# A minibinder against an RNase H-like domain from Austropuccinia psidii

A tyrosine on one of the target's helices marks this site, with the binder's first helix and first strand converging on its ring. Nearby lie a strand edge and a loop bearing two phenylalanines. The target is the reverse transcriptase RNase H-like domain-containing protein of Austropuccinia psidii MF-1, possibly a single domain of it, and the binder has 88 residues. All structures and binding outcomes here are computed predictions, not assay measurements.

Target: MRDAYERIRHELTNAPVLTFPDFELPFKLYIDVSCSQGLGGALHQRQIVDGEPREGVICYISRQLKDSEARSGATQTEFLFLVWALEKLHYCLEGAVFEVYTDCTSLKSLLNMKTTNRHMLRWQMVIQEYRGNMTCRWP

Starting binder: MRRRRRRARRSAQFFKLAEKLLKLMKKNGYSEEDQLALAEALLSAFKLASSSPNPSLLVHINEVDDRTEIIVILRDPNNERVFRFVTN

Each mutant is compared with the parent sequence, the best design so far. Swaps are always in the binder.

## 1. Position 66

With glycine in place of Asp66, in a loop, the mutant scores about level with the parent sequence, which stays. The salt bridge to the target's Lys66 goes, as does the hydrogen bond from the binder's His60 to the target's Ser62. Neither seems essential, and loop ion pairs often contribute little because water competes for both charges.

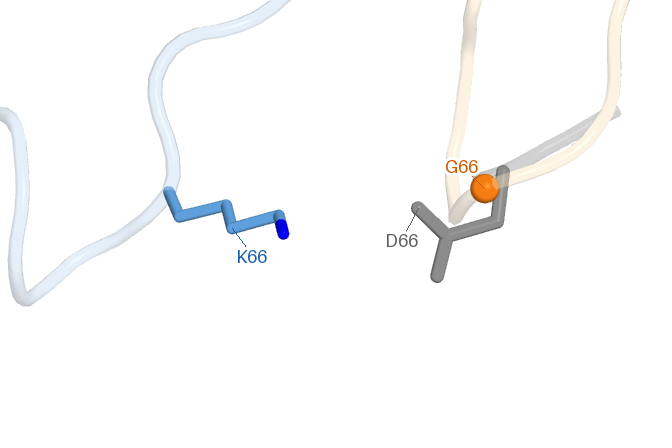
Glycine in place of Asp66 near the target's Lys66, with the old side chain gray, the new one orange and target residues blue. Only one of the repeated predictions is pictured each time, with dashes for its possible hydrogen bonds; some don't hold up in repeat predictions, and the text doesn't count them.

## 2. Positions 13, 62 and 68

Serine in place of Gln13, histidine in place of Asn62 and tyrosine in place of Thr68 together score far below the parent sequence. The original residues, in the first helix, first strand and second strand respectively, hydrogen-bond to the target's Asp22 and Phe23 backbone, Ser62, and Lys88. Serine may be too short and the rings too bulky, but no reliable complex emerges and no swap can be singled out.

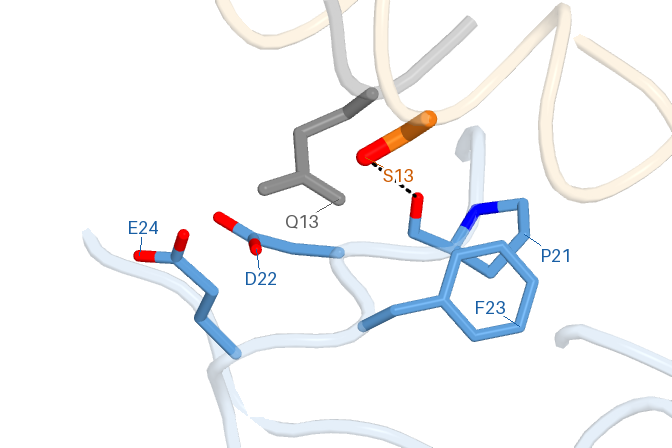
Serine in place of Gln13, with the target's Pro21, Asp22, Phe23 and Glu24.

## 3. Position 61

Alanine in place of Ile61 scores far below the parent sequence. This first-strand residue pairs its backbone with the target's Tyr60 and Ser62 and rests its side chain against Cys59, Lys88 and Tyr91. Alanine could make the same backbone bonds, so the lack of a convincing pose probably reflects lost hydrophobic bulk and a weaker preference for strand.

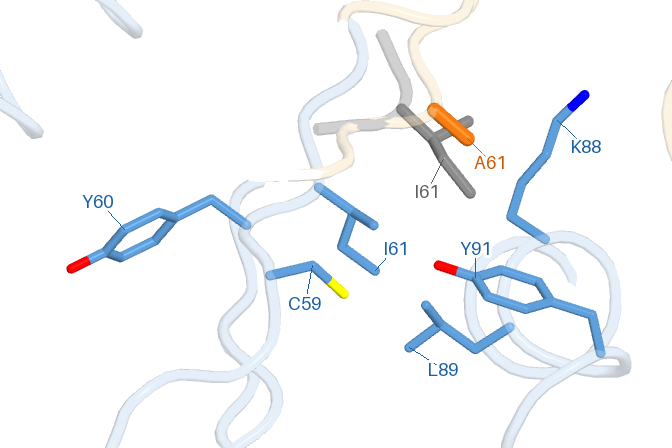
Alanine in place of Ile61, with the target's Cys59, Tyr60, Ile61, Lys88, Leu89 and Tyr91.

## 4. Position 49

Serine in place of Ala49, in the second helix, leaves the score essentially unchanged and is not kept. Alanine only grazes the target's Phe20, and serine makes no lasting contact. The binder's Leu17 picks up that ring as Arg10 leaves it, so a small polar group seems tolerable here.

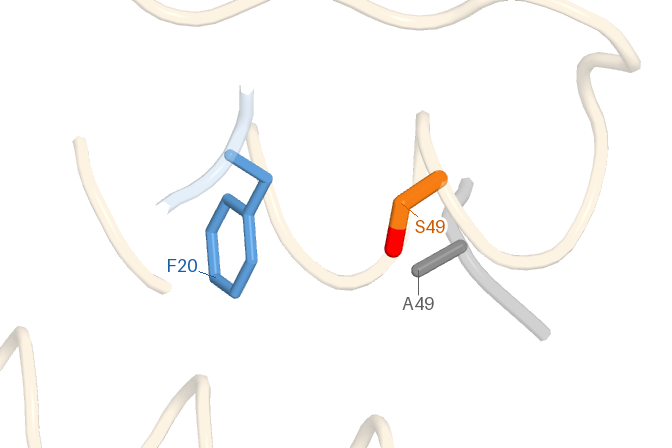
Serine in place of Ala49 beside the target's Phe20.

## 5. Position 60

Glutamate in place of His60, on the first strand, scores above the parent sequence and is carried forward. Histidine lies against the target's Ile8, Tyr60 and Ile61 and hydrogen-bonds to Ser62. In a shifted pose, glutamate keeps Tyr60 and forms a salt bridge with the target's Arg9. A flexible acid plausibly suits this basic neighbour better than a ring does.

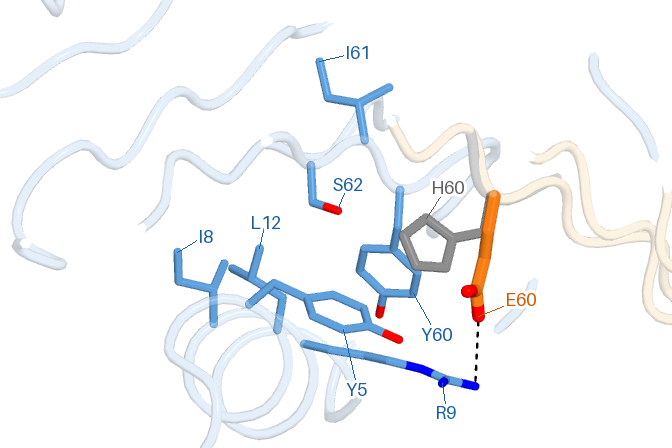
Glutamate in place of His60, with the target's Tyr5, Ile8, Arg9, Leu12, Tyr60, Ile61 and Ser62.

## 6. Positions 14, 62 and 73

This mutant has asparagine in place of Phe14, tyrosine in place of Asn62 and tyrosine in place of Ile73, and it scores far below the parent sequence. Phe14, in the first helix, leans on the target's Phe20, Asn62 bonds to its Ser62, and Ile73, in the second strand, brushes its Arg9. The new rings might crowd the sheet, but without a dependable pose the cause stays open.

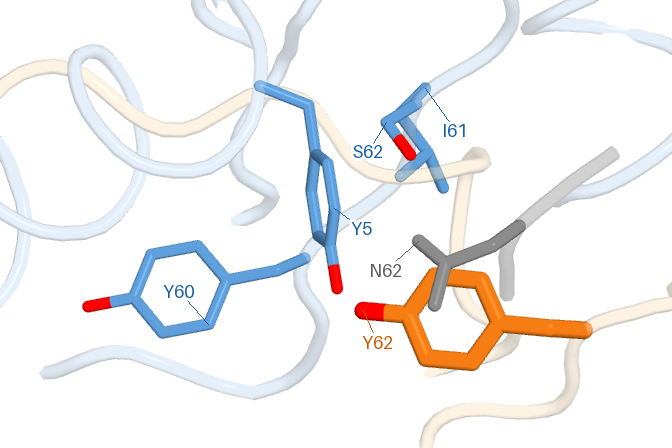
Tyrosine in place of Asn62, laid onto the earlier pose, with the target's Tyr5, Tyr60, Ile61 and Ser62.

## 7. Positions 13, 59 and 60

Asparagine in place of Gln13, isoleucine in place of Val59 and histidine in place of Glu60 score below the parent sequence. The shorter amide still reaches the backbone of the target's Phe23 but drops the hydrogen bond to Asp22. Ile59, in the first strand, keeps the target's Cys59 and Tyr60 but loses backbone pairing with Ile58. Histidine regains its old contacts and gives up the salt bridge. Undoing the glutamate could explain the decline, though the other swaps may contribute.

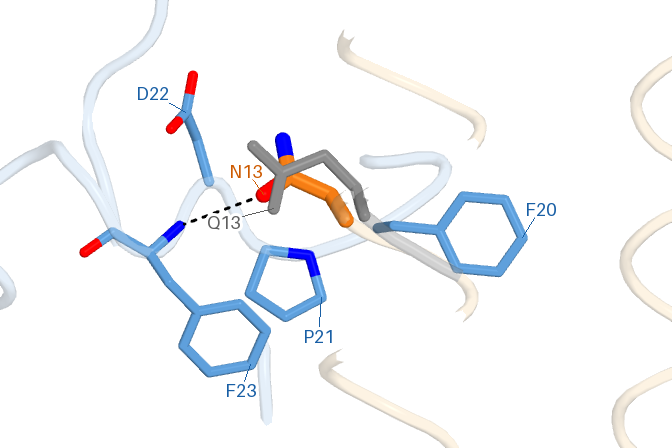
Asparagine in place of Gln13, with the target's Phe20, Pro21, Asp22 and Phe23.

## 8. Position 57

Glutamine in place of Leu57, early in the first strand, scores far below the parent sequence. Leucine sits against the target's Phe20, and the mutant has no trustworthy pose. A polar amide is probably a poor partner for that ring, since burying it means stripping away its water.

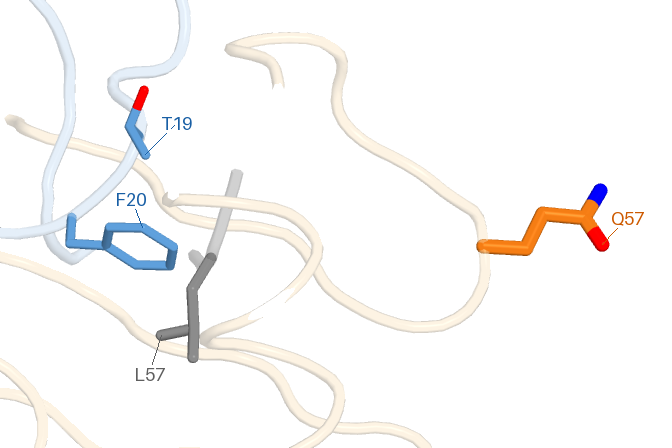
Glutamine in place of Leu57, laid onto the earlier pose, with the target's Thr19 and Phe20.

## 9. Positions 14, 16 and 63

With tyrosine in place of Phe14, histidine in place of Lys16 and lysine in place of Glu63, the mutant scores far below the parent sequence and cannot be placed with confidence. The helical residues Phe14 and Lys16 contact the target's Phe20 and Phe23. Glu63, in the first strand, pairs with the target's Ser62 and hydrogen-bonds to Trp84. Lysine cannot accept that bond and brings positive charge near the target's Lys88, which makes it a suspect, though it is never tested alone.

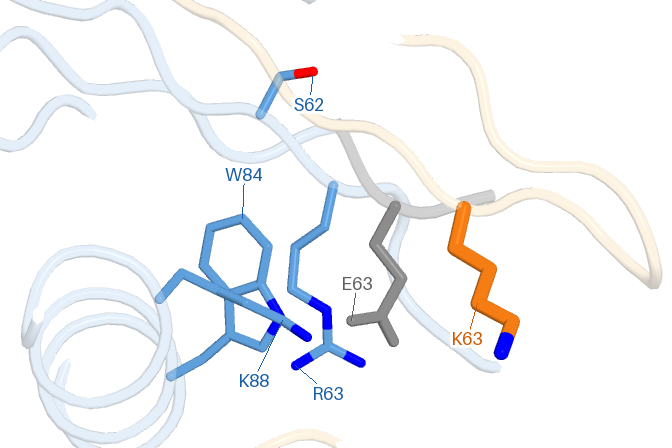
Lysine in place of Glu63, laid onto the earlier pose, with the target's Ser62, Arg63, Trp84 and Lys88.

## 10. Position 20

Arginine in place of Lys20, in the first helix, scores above the parent sequence and replaces it. Lysine lies along the target's Phe23 and Tyr91 and forms a salt bridge with Glu94. Arginine keeps both rings and hydrogen-bonds to the backbone of Tyr91 and Glu94, probably helped by the multiple donors of its guanidinium. The gain comes although the binder's Arg10 leaves Phe20 and Glu60 loses its salt bridge, so that ion pair may not be glutamate's whole advantage.

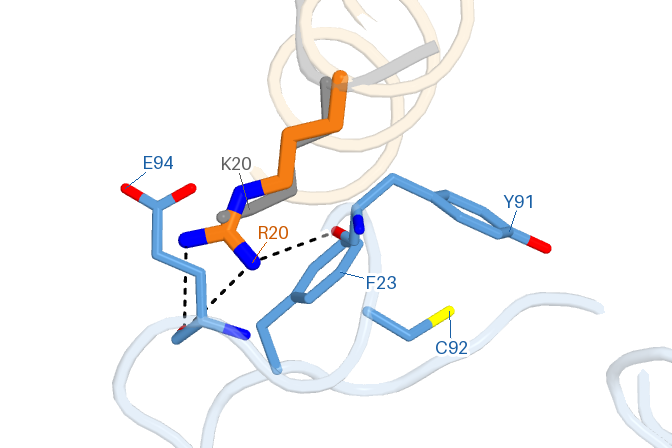
Arginine in place of Lys20, with the target's Phe23, Tyr91, Cys92 and Glu94.

## 11. Position 17

Aspartate in place of Leu17 scores far below the parent sequence. From the first helix, leucine nestles among the target's Phe20, Pro21, Phe23 and Tyr91. No credible complex is predicted for the mutant, likely because a charge is costly to bury in so nonpolar a pocket.

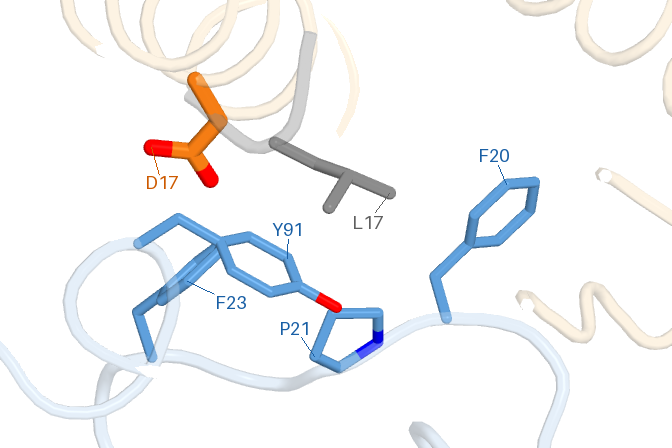
Aspartate in place of Leu17, laid onto the earlier pose, with the target's Phe20, Pro21, Phe23 and Tyr91.

## 12. Positions 14, 24 and 28

Arginine in place of Phe14, phenylalanine in place of Leu24 and glutamine in place of Asn28, all in the first helix, score above the parent sequence and are kept. Arg14 only skims the target's Phe20, which the binder's Phe46 now contacts. Position 24 moves from the target's Tyr91 to Lys88, whose long side chain suits an aromatic face, and Gln28 preserves the hydrogen bond to that lysine.

The binder's Gln13 also settles against Phe23 and its Ile61 against Tyr91, while Glu63 loses a backbone bond to the target's Gln64. Repacking may explain the gain, but the credit belongs to the set.

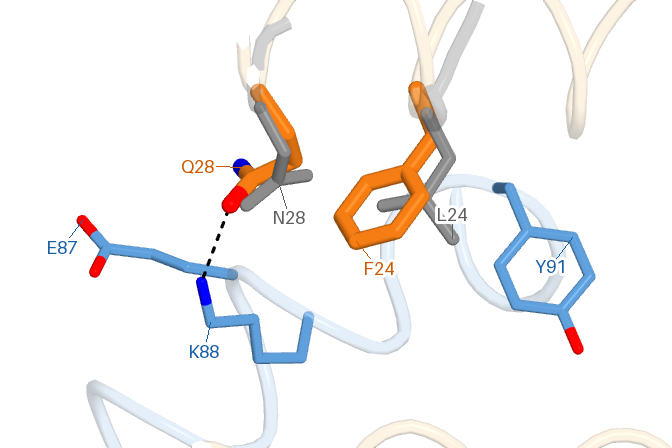
Phenylalanine in place of Leu24 and glutamine in place of Asn28, with the target's Glu87, Lys88 and Tyr91.

## 13. Positions 4, 17 and 46

Glutamate in place of Arg4, glycine in place of Leu17 and alanine in place of Phe46 score far below the parent sequence, leaving the pose uncertain. Arg4, early in the first helix, has no stable target contact. Leu17 covers the target's Pro21, Phe23 and Tyr91, and Phe46, in the second helix, covers Phe20. Losing those hydrophobic side chains is the likelier cause.

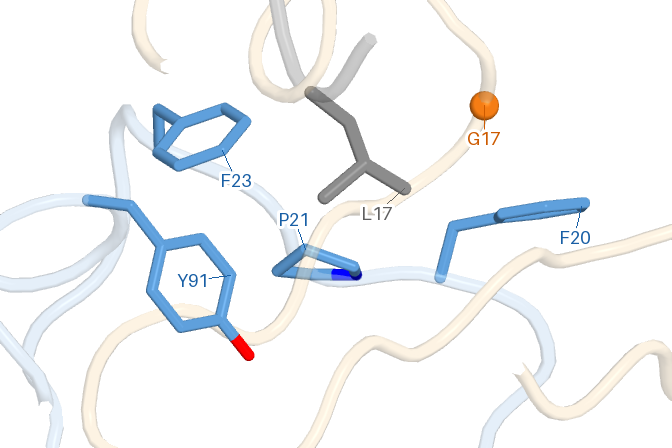
Glycine in place of Leu17, laid onto the earlier pose, with the target's Phe20, Pro21, Phe23 and Tyr91.

## 14. Position 60

With phenylalanine in place of Glu60, the mutant scores below the parent sequence. The ring keeps the target's Tyr60 and adds Ile8. The binder's Val59 loses its backbone bond to the target's Ile58, while Glu63 regains one to Gln64. Like histidine, phenylalanine reaches Ile8 without benefit, which suggests that a ring fits this strand position less well than the acid.

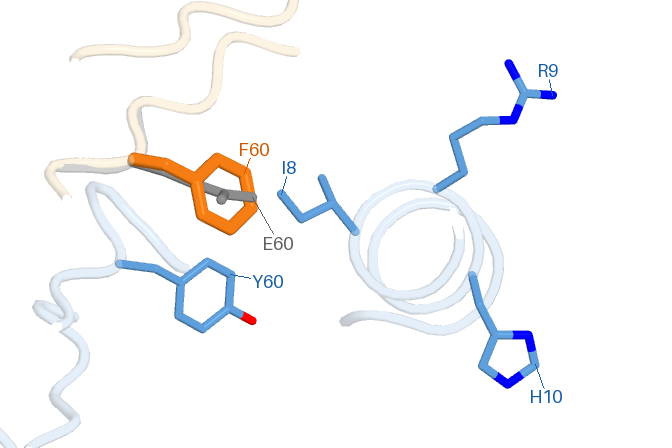
Phenylalanine in place of Glu60, with the target's Ile8, Arg9, His10 and Tyr60.

## 15. Positions 21, 52 and 57

Phenylalanine in place of Leu21, aspartate in place of Ser52 and glutamine in place of Leu57 score far below the parent sequence. Leu21, in the first helix, touches the target's Tyr91, whereas Ser52, in a loop, has no regular partner. Leu57 pairs with the target's Thr19 backbone and meets Phe20. No reliable pose remains, and since Gln57 alone did similar damage earlier, the other swaps cannot be judged.

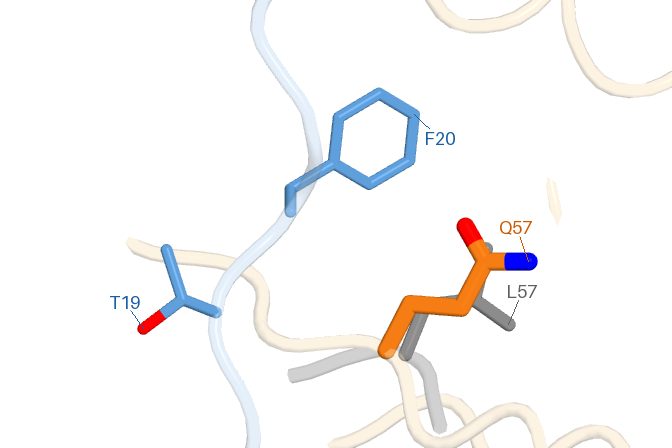
Glutamine in place of Leu57, with the target's Thr19 and Phe20.

## 16. Position 69

Leucine in place of Glu69, on the second strand, scores far below the parent sequence. Neither residue holds a contact with the target, although the binder's Ile61 loses touch with the target's Tyr91. The contacts do not really explain so large a drop.

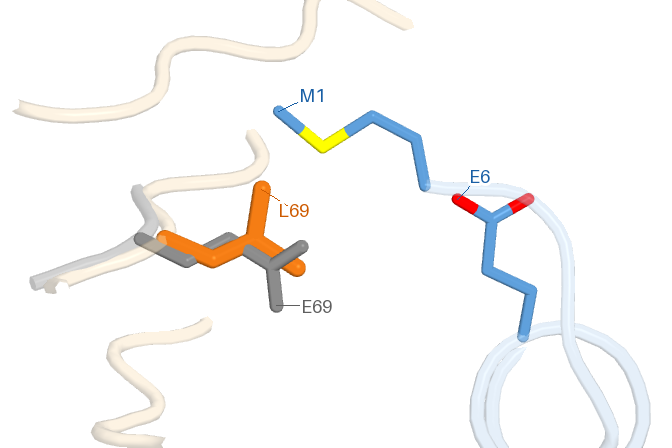
Leucine in place of Glu69, with the target's Met1 and Glu6.

## 17. Positions 17, 46 and 66

Together, glycine in place of Leu17, alanine in place of Phe46 and glycine in place of Asp66 score far below the parent sequence. In a shifted pose, Gly17 retains only a faint contact with the target's Phe23, Ala46 no longer holds Phe20, and the salt bridge to Lys66 is gone. Gly66 alone made little difference earlier, which points again to the two hydrophobic losses without separating them.

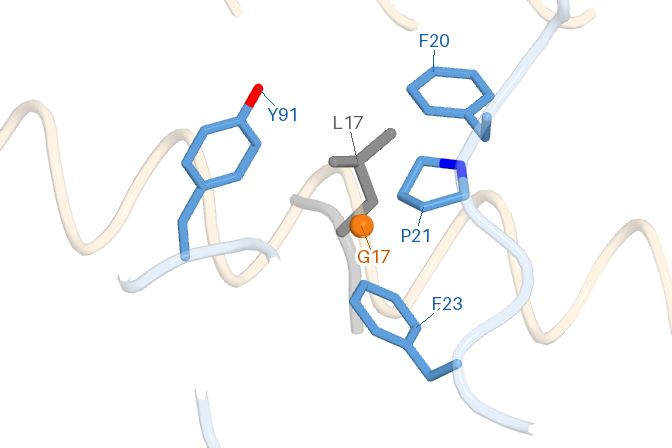
Glycine in place of Leu17, with the target's Phe20, Pro21, Phe23 and Tyr91.

## 18. Position 57

Glutamine in place of Leu57, tried alone on the current parent sequence, scores far below it and yields no convincing complex. Glutamine could still offer its backbone to the target's Thr19, so the trouble is probably the polar side chain beside Phe20. The swaps adopted since the eighth mutant do not compensate.

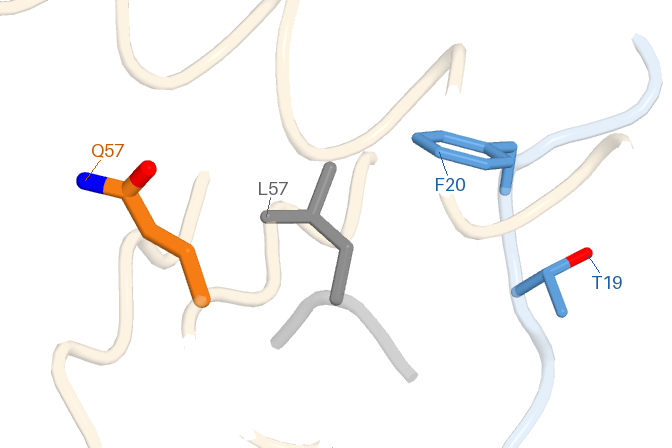
Glutamine in place of Leu57, laid onto the earlier pose, with the target's Thr19 and Phe20.

## 19. Position 20

Tyrosine in place of Arg20 scores far below the parent sequence. It lies against the target's Tyr91 and Cys92 but gives up Phe23, the backbone hydrogen bonds and a salt bridge that arginine makes with Glu94 in this parent. The pose shifts, with the binder's Lys23 and Lys27 replacing Leu17 and Leu21 against Tyr91, and Ile61 leaving the target's Lys88. A long, basic side chain appears to hold this helix in position better than a ring.

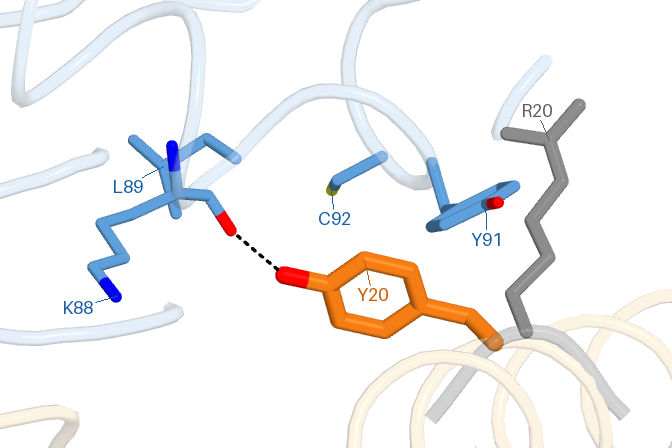
Tyrosine in place of Arg20, with the old binder laid onto the new pose and the target's Lys88, Leu89, Tyr91 and Cys92 drawn.

## What the target wants

The best design is the twelfth mutant, carrying Arg14, Arg20, Phe24, Gln28 and Glu60. It scores far above the starting binder, and its interface is predicted with confidence.

Final binder: MRRRRRRARRSAQRFKLAERLLKFMKKQGYSEEDQLALAEALLSAFKLASSSPNPSLLVEINEVDDRTEIIVILRDPNNERVFRFVTN

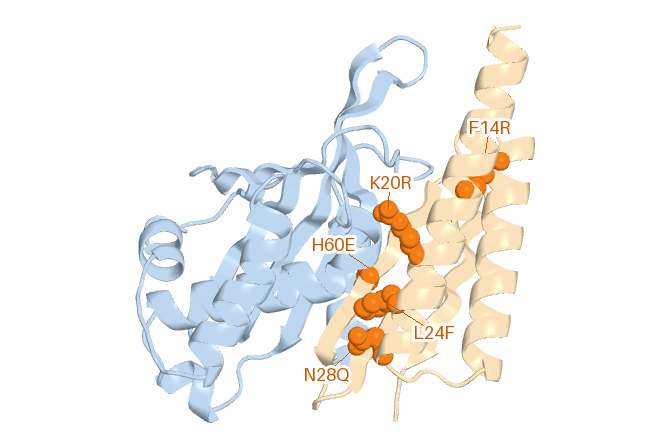
The final complex, with the target pale blue, the binder pale orange and side chains that differ from the start as orange spheres.

The predictions favor a binder strand, residues 57 to 63, that pairs with the target's backbone at Thr19, Ile58, Tyr60 and Ser62. Its hydrophobic anchors are Leu57 against the target's Phe20 and Ile61 against Cys59, Lys88 and Tyr91. Glutamate does better at position 60 than either ring tried. Glu63 hydrogen-bonds to the target's Trp84, though its value is never isolated.

On the first helix, they favor leucine at 17 among the target's Pro21, Phe23 and Tyr91, and arginine at 20, reaching Tyr91 and Glu94. Phe24 and Gln28 engage the target's Lys88 and are supported only as a set with Arg14. From the second helix, Phe46 helps cover the target's Phe20.

The changes to avoid are polar residues at 17 or 57, a small side chain at 61, tyrosine at 20, and trimming 17 and 46 together. Leucine at 69 is also disfavored, for unclear reasons. Positions 49 and 66 look more forgiving, accepting serine and glycine with little change in predicted binding.